# Mutation trials on a CHCHD7 minibinder

The target was coiled-coil-helix-coiled-coil-helix domain-containing protein 7 (CHCHD7), from Endopterygota.

Target sequence: MPRNPNAERDNPCLKEQELSFKCLNKNNFDRDKCEVYFANYNNCKEFWNKVRSDRRAQGIVPYLPPVEERAEIKADYMKTKPKL

Starting minibinder sequence: SNDDARRKRELKQMLARVKRLIRKVRRQLRNSKGKSAAARARLRRQLRNAKKHKGFIEEVLRQM

All structures and binding outcomes described here were computed rather than measured.

1. The first trial made M14G, N49Q and F56W in the starting design, which served as the template. In silico, these mutations sharply lowered affinity. Binder Met14, on helix 1, had rested against target Phe21, Asn25 and Phe29. On helix 2, binder Phe56 had met target Phe21, Phe38 and Tyr41, while binder Asn49 had no lasting partner. The variant could not be placed reliably. Glycine removes the side chain and destabilizes helices, making M14G a plausible cause, though this trial alone could not separate the mutations.

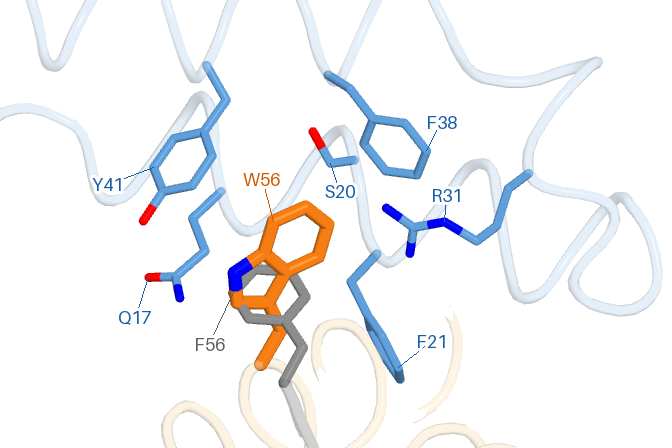
F56W with target Gln17, Ser20, Phe21, Arg31, Phe38 and Tyr41, showing the old side chain in gray, the new one in orange and target residues in blue. Only one of the repeated predictions is pictured each time, with dashes for its possible hydrogen bonds; the text follows the consensus of the predictions, so the two can differ.

2. The R7W and M14F variant was expected to bind far more weakly than the template. Binder Arg7 had formed a salt bridge with target Glu18, which neutral tryptophan cannot do. A rigid ring may also have fitted poorly where the flexible binder Met14 lay between target Phe21 and Phe29. No dependable structure emerged to check either idea.

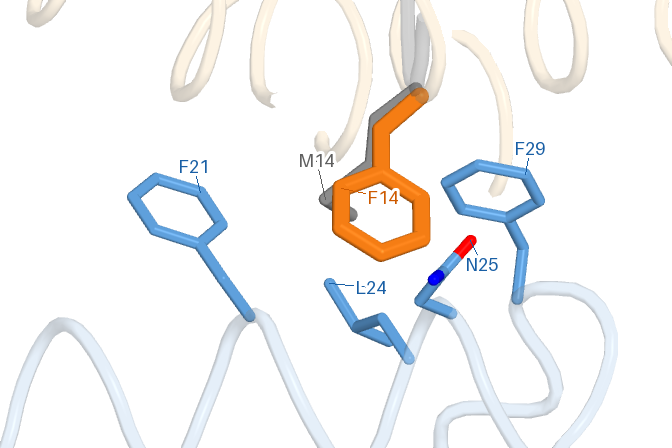
M14F overlaid on the template's pose, with target Phe21, Leu24, Asn25 and Phe29.

3. All told, the L11F and V60A variant was predicted to bind about as well as the template, which was kept. Binder Phe11 retained leucine's contact with target Phe21 and also reached target Glu18, whereas the smaller binder Ala60 kept target Phe21 but lost target Gln17. Some packing on target Phe29 and Phe38 disappeared elsewhere, so gains and losses may have cancelled.

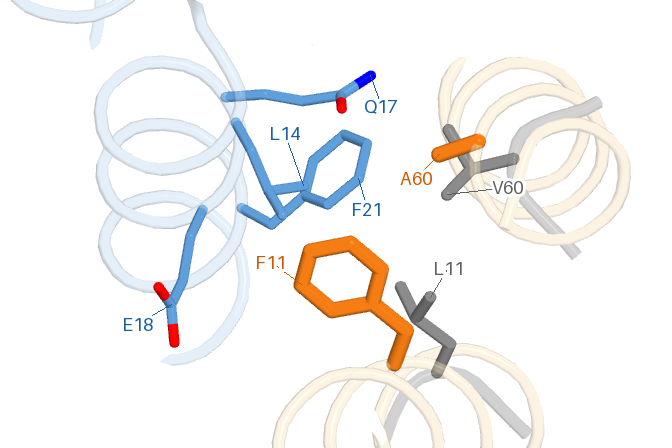
L11F and V60A with target Leu14, Gln17, Glu18 and Phe21.

4. With R7H and V60F, the modelled complex seemed much more loosely bound, and its geometry was uncertain. Histidine, shorter and mostly neutral, was unlikely to preserve the salt bridge from binder Arg7 to target Glu18. Phenylalanine may have been too large for the spot binder Val60 had filled against target Gln17 and Phe21.

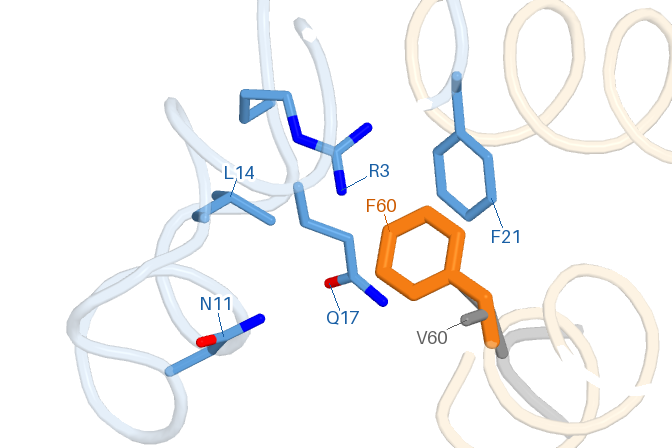
V60F with target Arg3, Asn11, Leu14, Gln17 and Phe21.

5. Predictions for V60L and R62W placed the variant far below the template. Binder Val60 had touched target Gln17 and Phe21, and binder Arg62 had hydrogen-bonded to target Arg3 through its own backbone. That bond did not require arginine, so added bulk was a possible cause, but there was no trustworthy pose to show it.

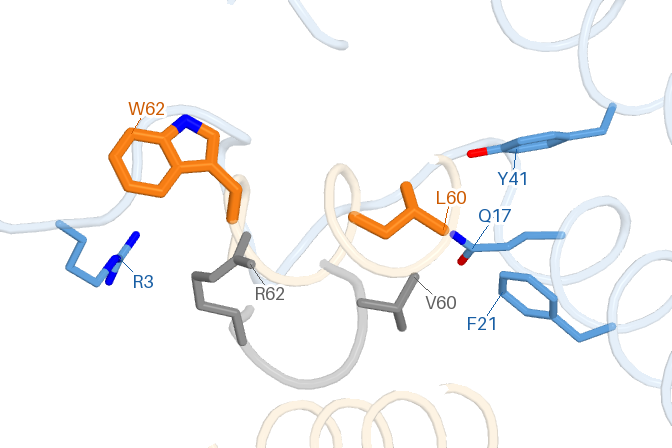
V60L and R62W with target Arg3, Gln17, Phe21 and Tyr41.

6. In silico, V18M and F56M greatly reduced affinity and left the binder's placement unresolved. Binder Val18 had sat against target Phe29, and binder Phe56 among target Phe21, Phe38 and Tyr41. Both positions stayed hydrophobic, suggesting that the compact shape of valine, the ring of phenylalanine, or both had mattered.

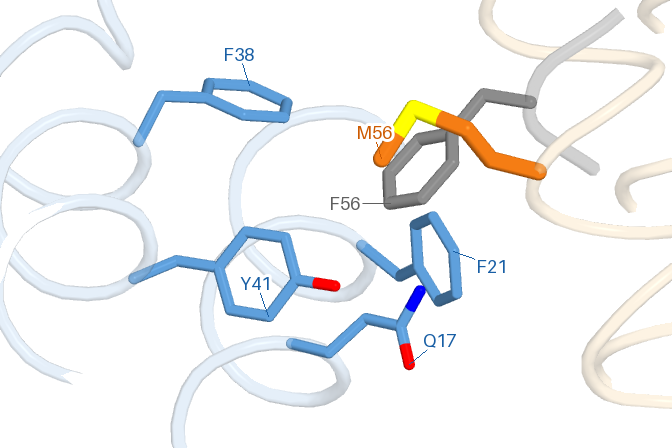
F56M with target Gln17, Phe21, Phe38 and Tyr41.

7. The N49Q and F56W variant was expected to bind more tightly, and it became the template. Binder Trp56 kept the contacts with target Phe21, Phe38 and Tyr41 and extended to target Gln17 and Ser20, although binder Val60 lost target Gln17. Binder Gln49 only grazed target Phe29, Arg31 and Asp32. The broader ring covering the aromatic patch was the likelier source of the gain, though neither mutation was tried alone. Trial 1 differed from this variant only by M14G, which tied that earlier loss to the glycine.

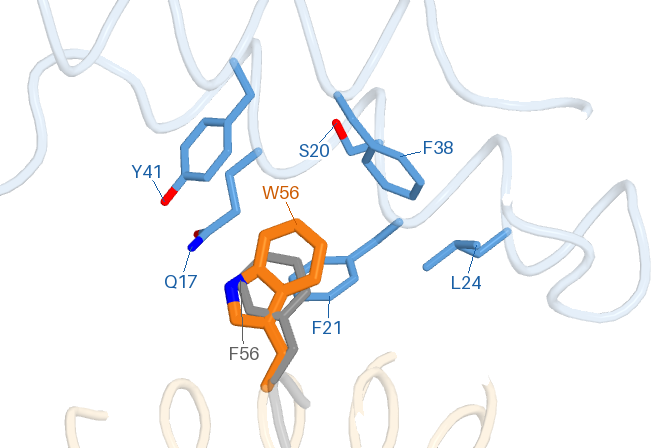
F56W with target Gln17, Ser20, Phe21, Leu24, Phe38 and Tyr41.

8. With D4S, A5E and M14L, the modelled complex seemed more tightly bound, and this variant became the template. Binder Asp4 had only brushed the target, whereas its serine replacement hydrogen-bonded to target Glu8. Binder Leu14 kept methionine's packing on target Phe21, Asn25 and Phe29 but not on target Leu24, and binder position 5 still had no steady contact. New salt bridges joined binder Arg6 to target Glu18 and binder Arg7 to target Glu8, although binder Glu10 came close to the like-charged target Glu18. Removing aspartate may have let helix 1 settle against this acidic region, but the credit could not be divided among the mutations.

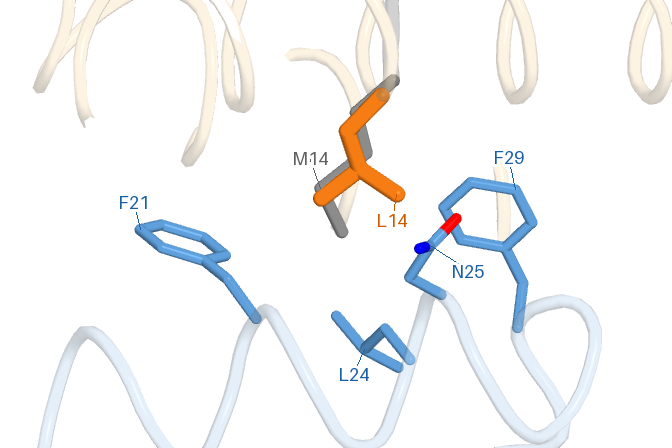
M14L with target Phe21, Leu24, Asn25 and Phe29.

9. Predictions for S4N, R17V and R62M put the variant far below the template, with no reliable pose. Binder Arg17 had hydrogen-bonded to target Asn25 and Asn28 while lying against target Phe29, and valine has neither its reach nor its donor groups. The bond from binder Ser4 to target Glu8 may also have suffered. Binder Arg62 had merely skimmed target Pro2.

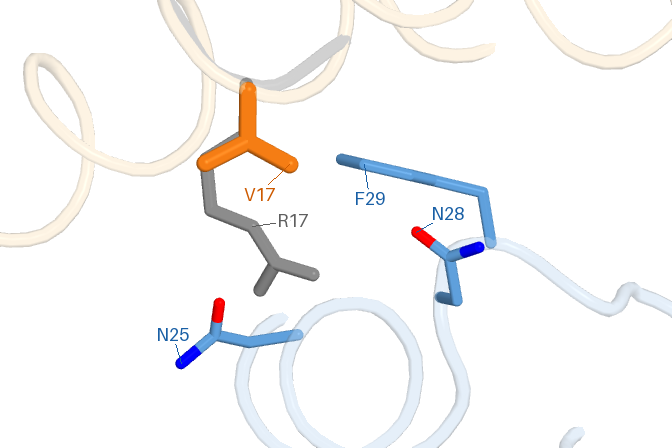
R17V overlaid on the template's pose, with target Asn25, Asn28 and Phe29.

10. In silico, R7K and Q49E lowered affinity steeply and gave no well-defined complex. Binder Arg7 had paired with target Glu8 and lain along target Leu14 and Glu18. Lysine keeps the charge but lacks the flat guanidinium group that may have supported this arrangement. Binder Gln49 had touched target Arg31, where glutamate might have seemed welcome, so simple charge pairing did not explain the result.

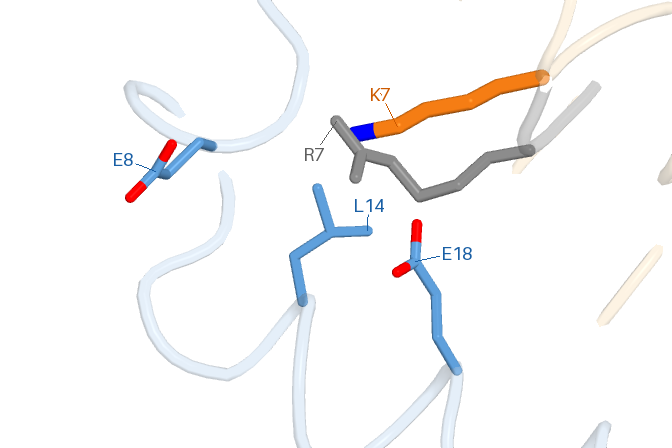
R7K with target Glu8, Leu14 and Glu18.

11. The D3P and L14F variant was expected to bind much more weakly than the template, and it could not be positioned with confidence. Binder Leu14 had fitted against target Phe21, Asn25 and Phe29, where a ring may have been too bulky, as in trial 2. Binder Asp3 had no stable contact, though proline could have altered the start of helix 1.

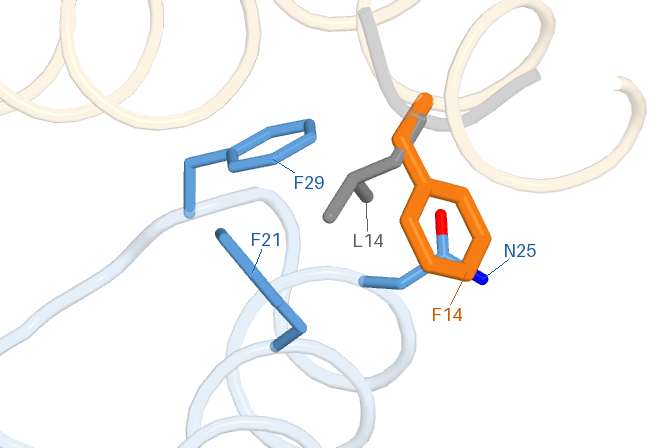
L14F with target Phe21, Asn25 and Phe29.

12. All told, the R6H, R7T and R17H variant was predicted to bind far more weakly, with no settled pose. Binder Arg6 and Arg7 had formed salt bridges with target Glu18 and Glu8, respectively, and binder Arg17 had bonded to target Asn25 and Asn28. The shorter, largely uncharged replacements probably could not sustain this polar network.

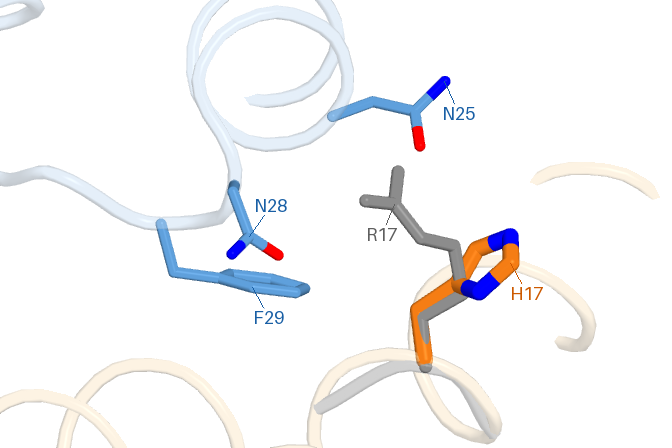
R17H overlaid on the template's pose, with target Asn25, Asn28 and Phe29.

13. With S4D, Q49N and H53S, the modelled complex seemed more loosely bound. Binder Ser53 kept target Leu24 and Phe29 and bonded to the latter's backbone, but lost histidine's packing on target Arg31 and Phe38. Binder Asp4 lacked serine's bond to target Glu8, perhaps through charge repulsion, and the salt bridges from binder Arg6 and Arg7 vanished. New hydrogen bonds from binder Asn49 to target Asp32 apparently did not compensate.

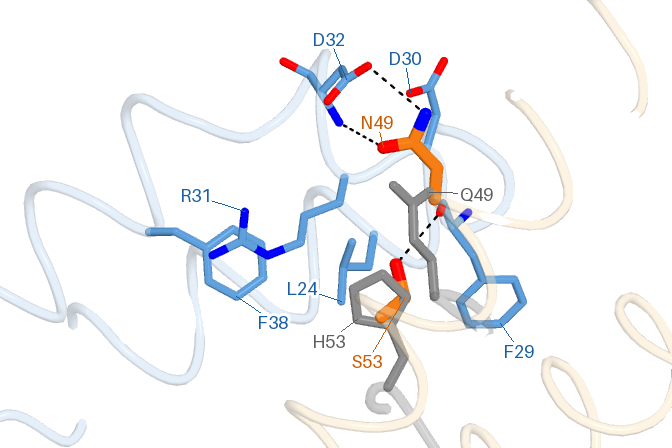
H53S and Q49N with target Leu24, Phe29, Asp30, Arg31, Asp32 and Phe38.

14. Predictions for K8V, L14A and K24E ranked the variant far below the template and left its pose uncertain. Alanine was probably too short to replace binder Leu14 against target Phe21, Asn25 and Phe29. Any relief from removing the charge of binder Lys8 near target Arg3 was insufficient. Binder Lys24 had made no steady contact.

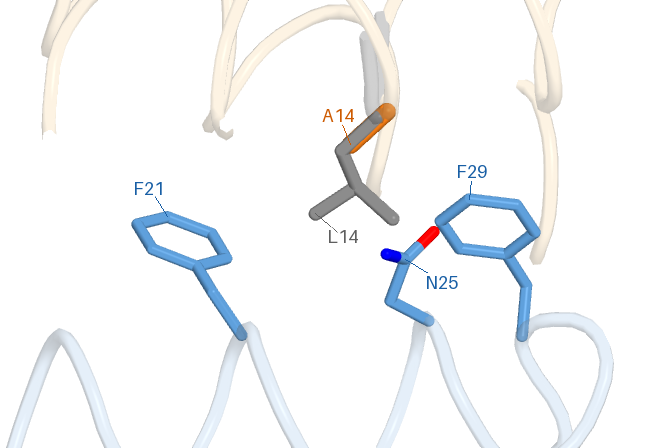
L14A with target Phe21, Asn25 and Phe29.

15. In silico, K8V and H53S greatly lowered affinity, and the binder shifted on the target. Binder Val8 found no partner, and binder Ser53 again failed to reach target Arg31 and Phe38. Binder Arg45 gained a salt bridge to target Asp30 and binder Gln49 bonded to the target backbone, but binder Arg6 and Arg7 lost their bridges. Together with trial 13, this suggested that the histidine ring helped seat the binder, although H53S was never isolated.

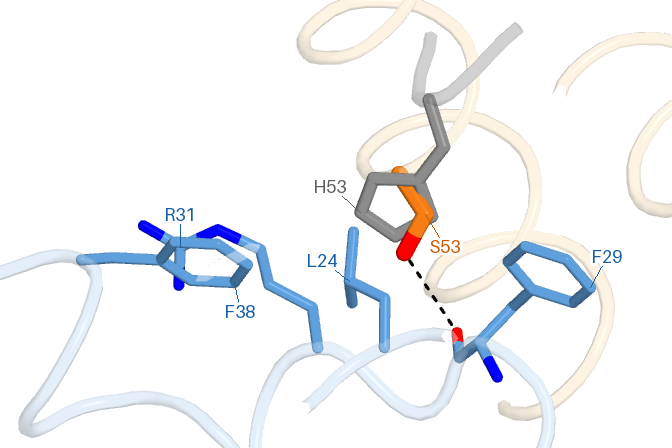
H53S with target Leu24, Phe29, Arg31 and Phe38.

16. The E10K and L14S variant was expected to bind far more weakly than the template. E10K removed a like-charge approach to target Glu18, but the bridge from binder Arg6 to that residue also disappeared. Binder Ser14 hydrogen-bonded to target Asn25 while giving up leucine's packing on target Phe21 and Phe29. That bond was probably a poor exchange for covering two aromatic rings.

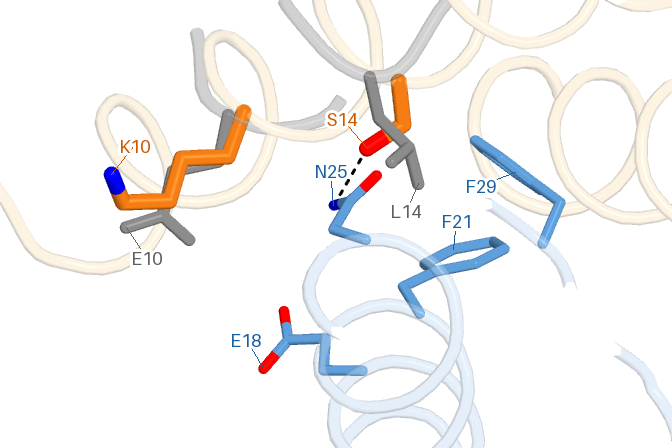
L14S and E10K with target Glu18, Phe21, Asn25 and Phe29.

17. All told, the S4Y, R7Y and W56L variant was predicted to bind much more weakly. Binder Leu56 reached only target Phe21, abandoning target Ser20, Phe38 and Tyr41. Both new tyrosines found packing, and binder Tyr7 bonded to target Gln17, but the hydrogen bond and salt bridge to target Glu8 were gone. Reduced aromatic coverage and lost polar pairing could each have contributed.

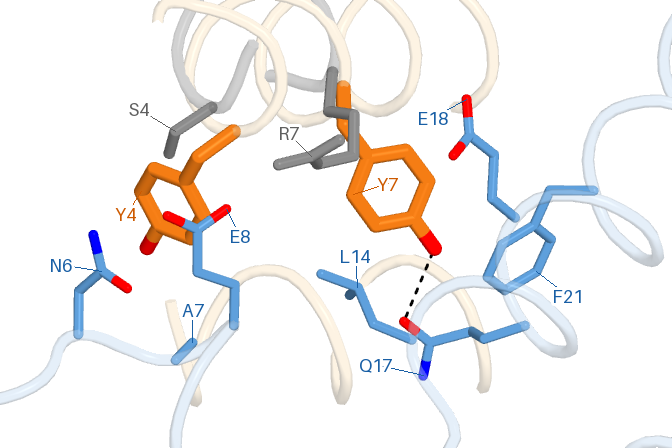
R7Y and S4Y with target Asn6, Ala7, Glu8, Leu14, Gln17, Glu18 and Phe21.

18. With L11Y, R17K and Q49M, the modelled complex seemed less tightly bound. Binder Tyr11 and Met49 kept their predecessors' contacts with target Phe21 and Arg31, respectively. Binder Lys17 still engaged target Asn25 and Phe29 but missed target Asn28, perhaps because an amine cannot span as many partners as arginine's forked tip. The salt bridge from binder Arg6 to target Glu18 was also lost.

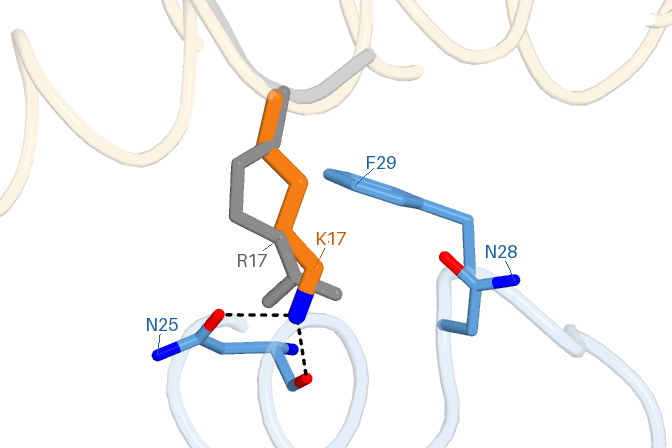
R17K with target Asn25, Asn28 and Phe29.

19. Predictions for R6E and L14A placed the variant far below the template, without a dependable pose. R6E put a negative charge where binder Arg6 had paired with target Glu18, and L14A again shortened the side chain facing target Phe21, Asn25 and Phe29. Either could have accounted for the decline.

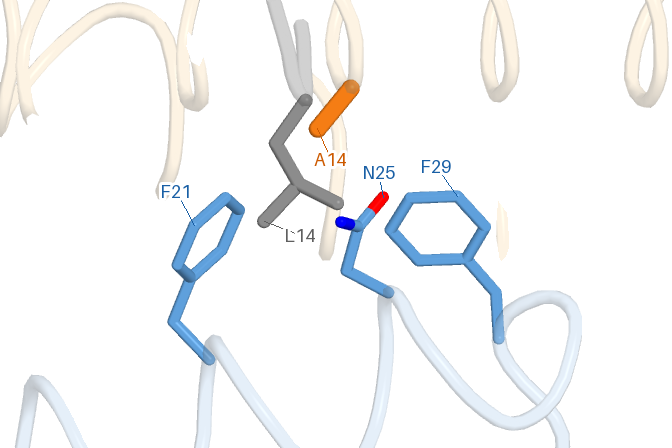
L14A with target Phe21, Asn25 and Phe29.

The best design overall came from trial 8. It carried D4S, A5E, M14L, N49Q and F56W, and was predicted to bind far better than the starting design.

Final sequence: SNDSERRKRELKQLLARVKRLIRKVRRQLRNSKGKSAAARARLRRQLRQAKKHKGWIEEVLRQM

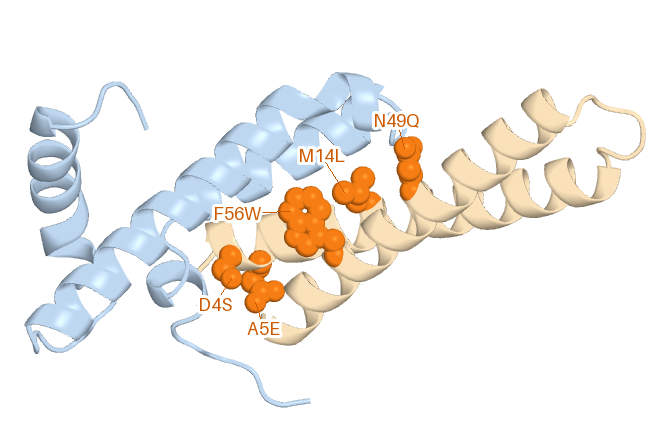
The final complex, with the target in pale blue, the binder in pale orange and the side chains that differ from the start as orange spheres.

The predictions favored a binder that covered target Phe21, Phe29, Phe38 and Tyr41 with closely fitted side chains. On the binder, this meant a large aromatic at position 56, preferably tryptophan, a medium-sized hydrophobic residue such as leucine at 14, and histidine at 53. Binder Leu11, Val18, Leu21, Ile57 and Val60 completed the nonpolar face, with binder Gln49 against target Arg31. Around that face, the predictions favored binder Ser4, Arg6 and Arg7 opposite the acidic target Glu8 and Glu18, and binder Arg17 spanning target Asn25 and Asn28.

Because mutations came in groups, most single-position preferences remained inferences. The predictions disfavored variants with glycine, alanine, serine or phenylalanine at binder position 14, a nonaromatic residue at 56, serine at 53, a larger residue at 60, or replacements for the arginines at 6, 7 and 17. New hydrogen bonds did not rescue predicted affinity in variants that gave up packing on the target's aromatic rings.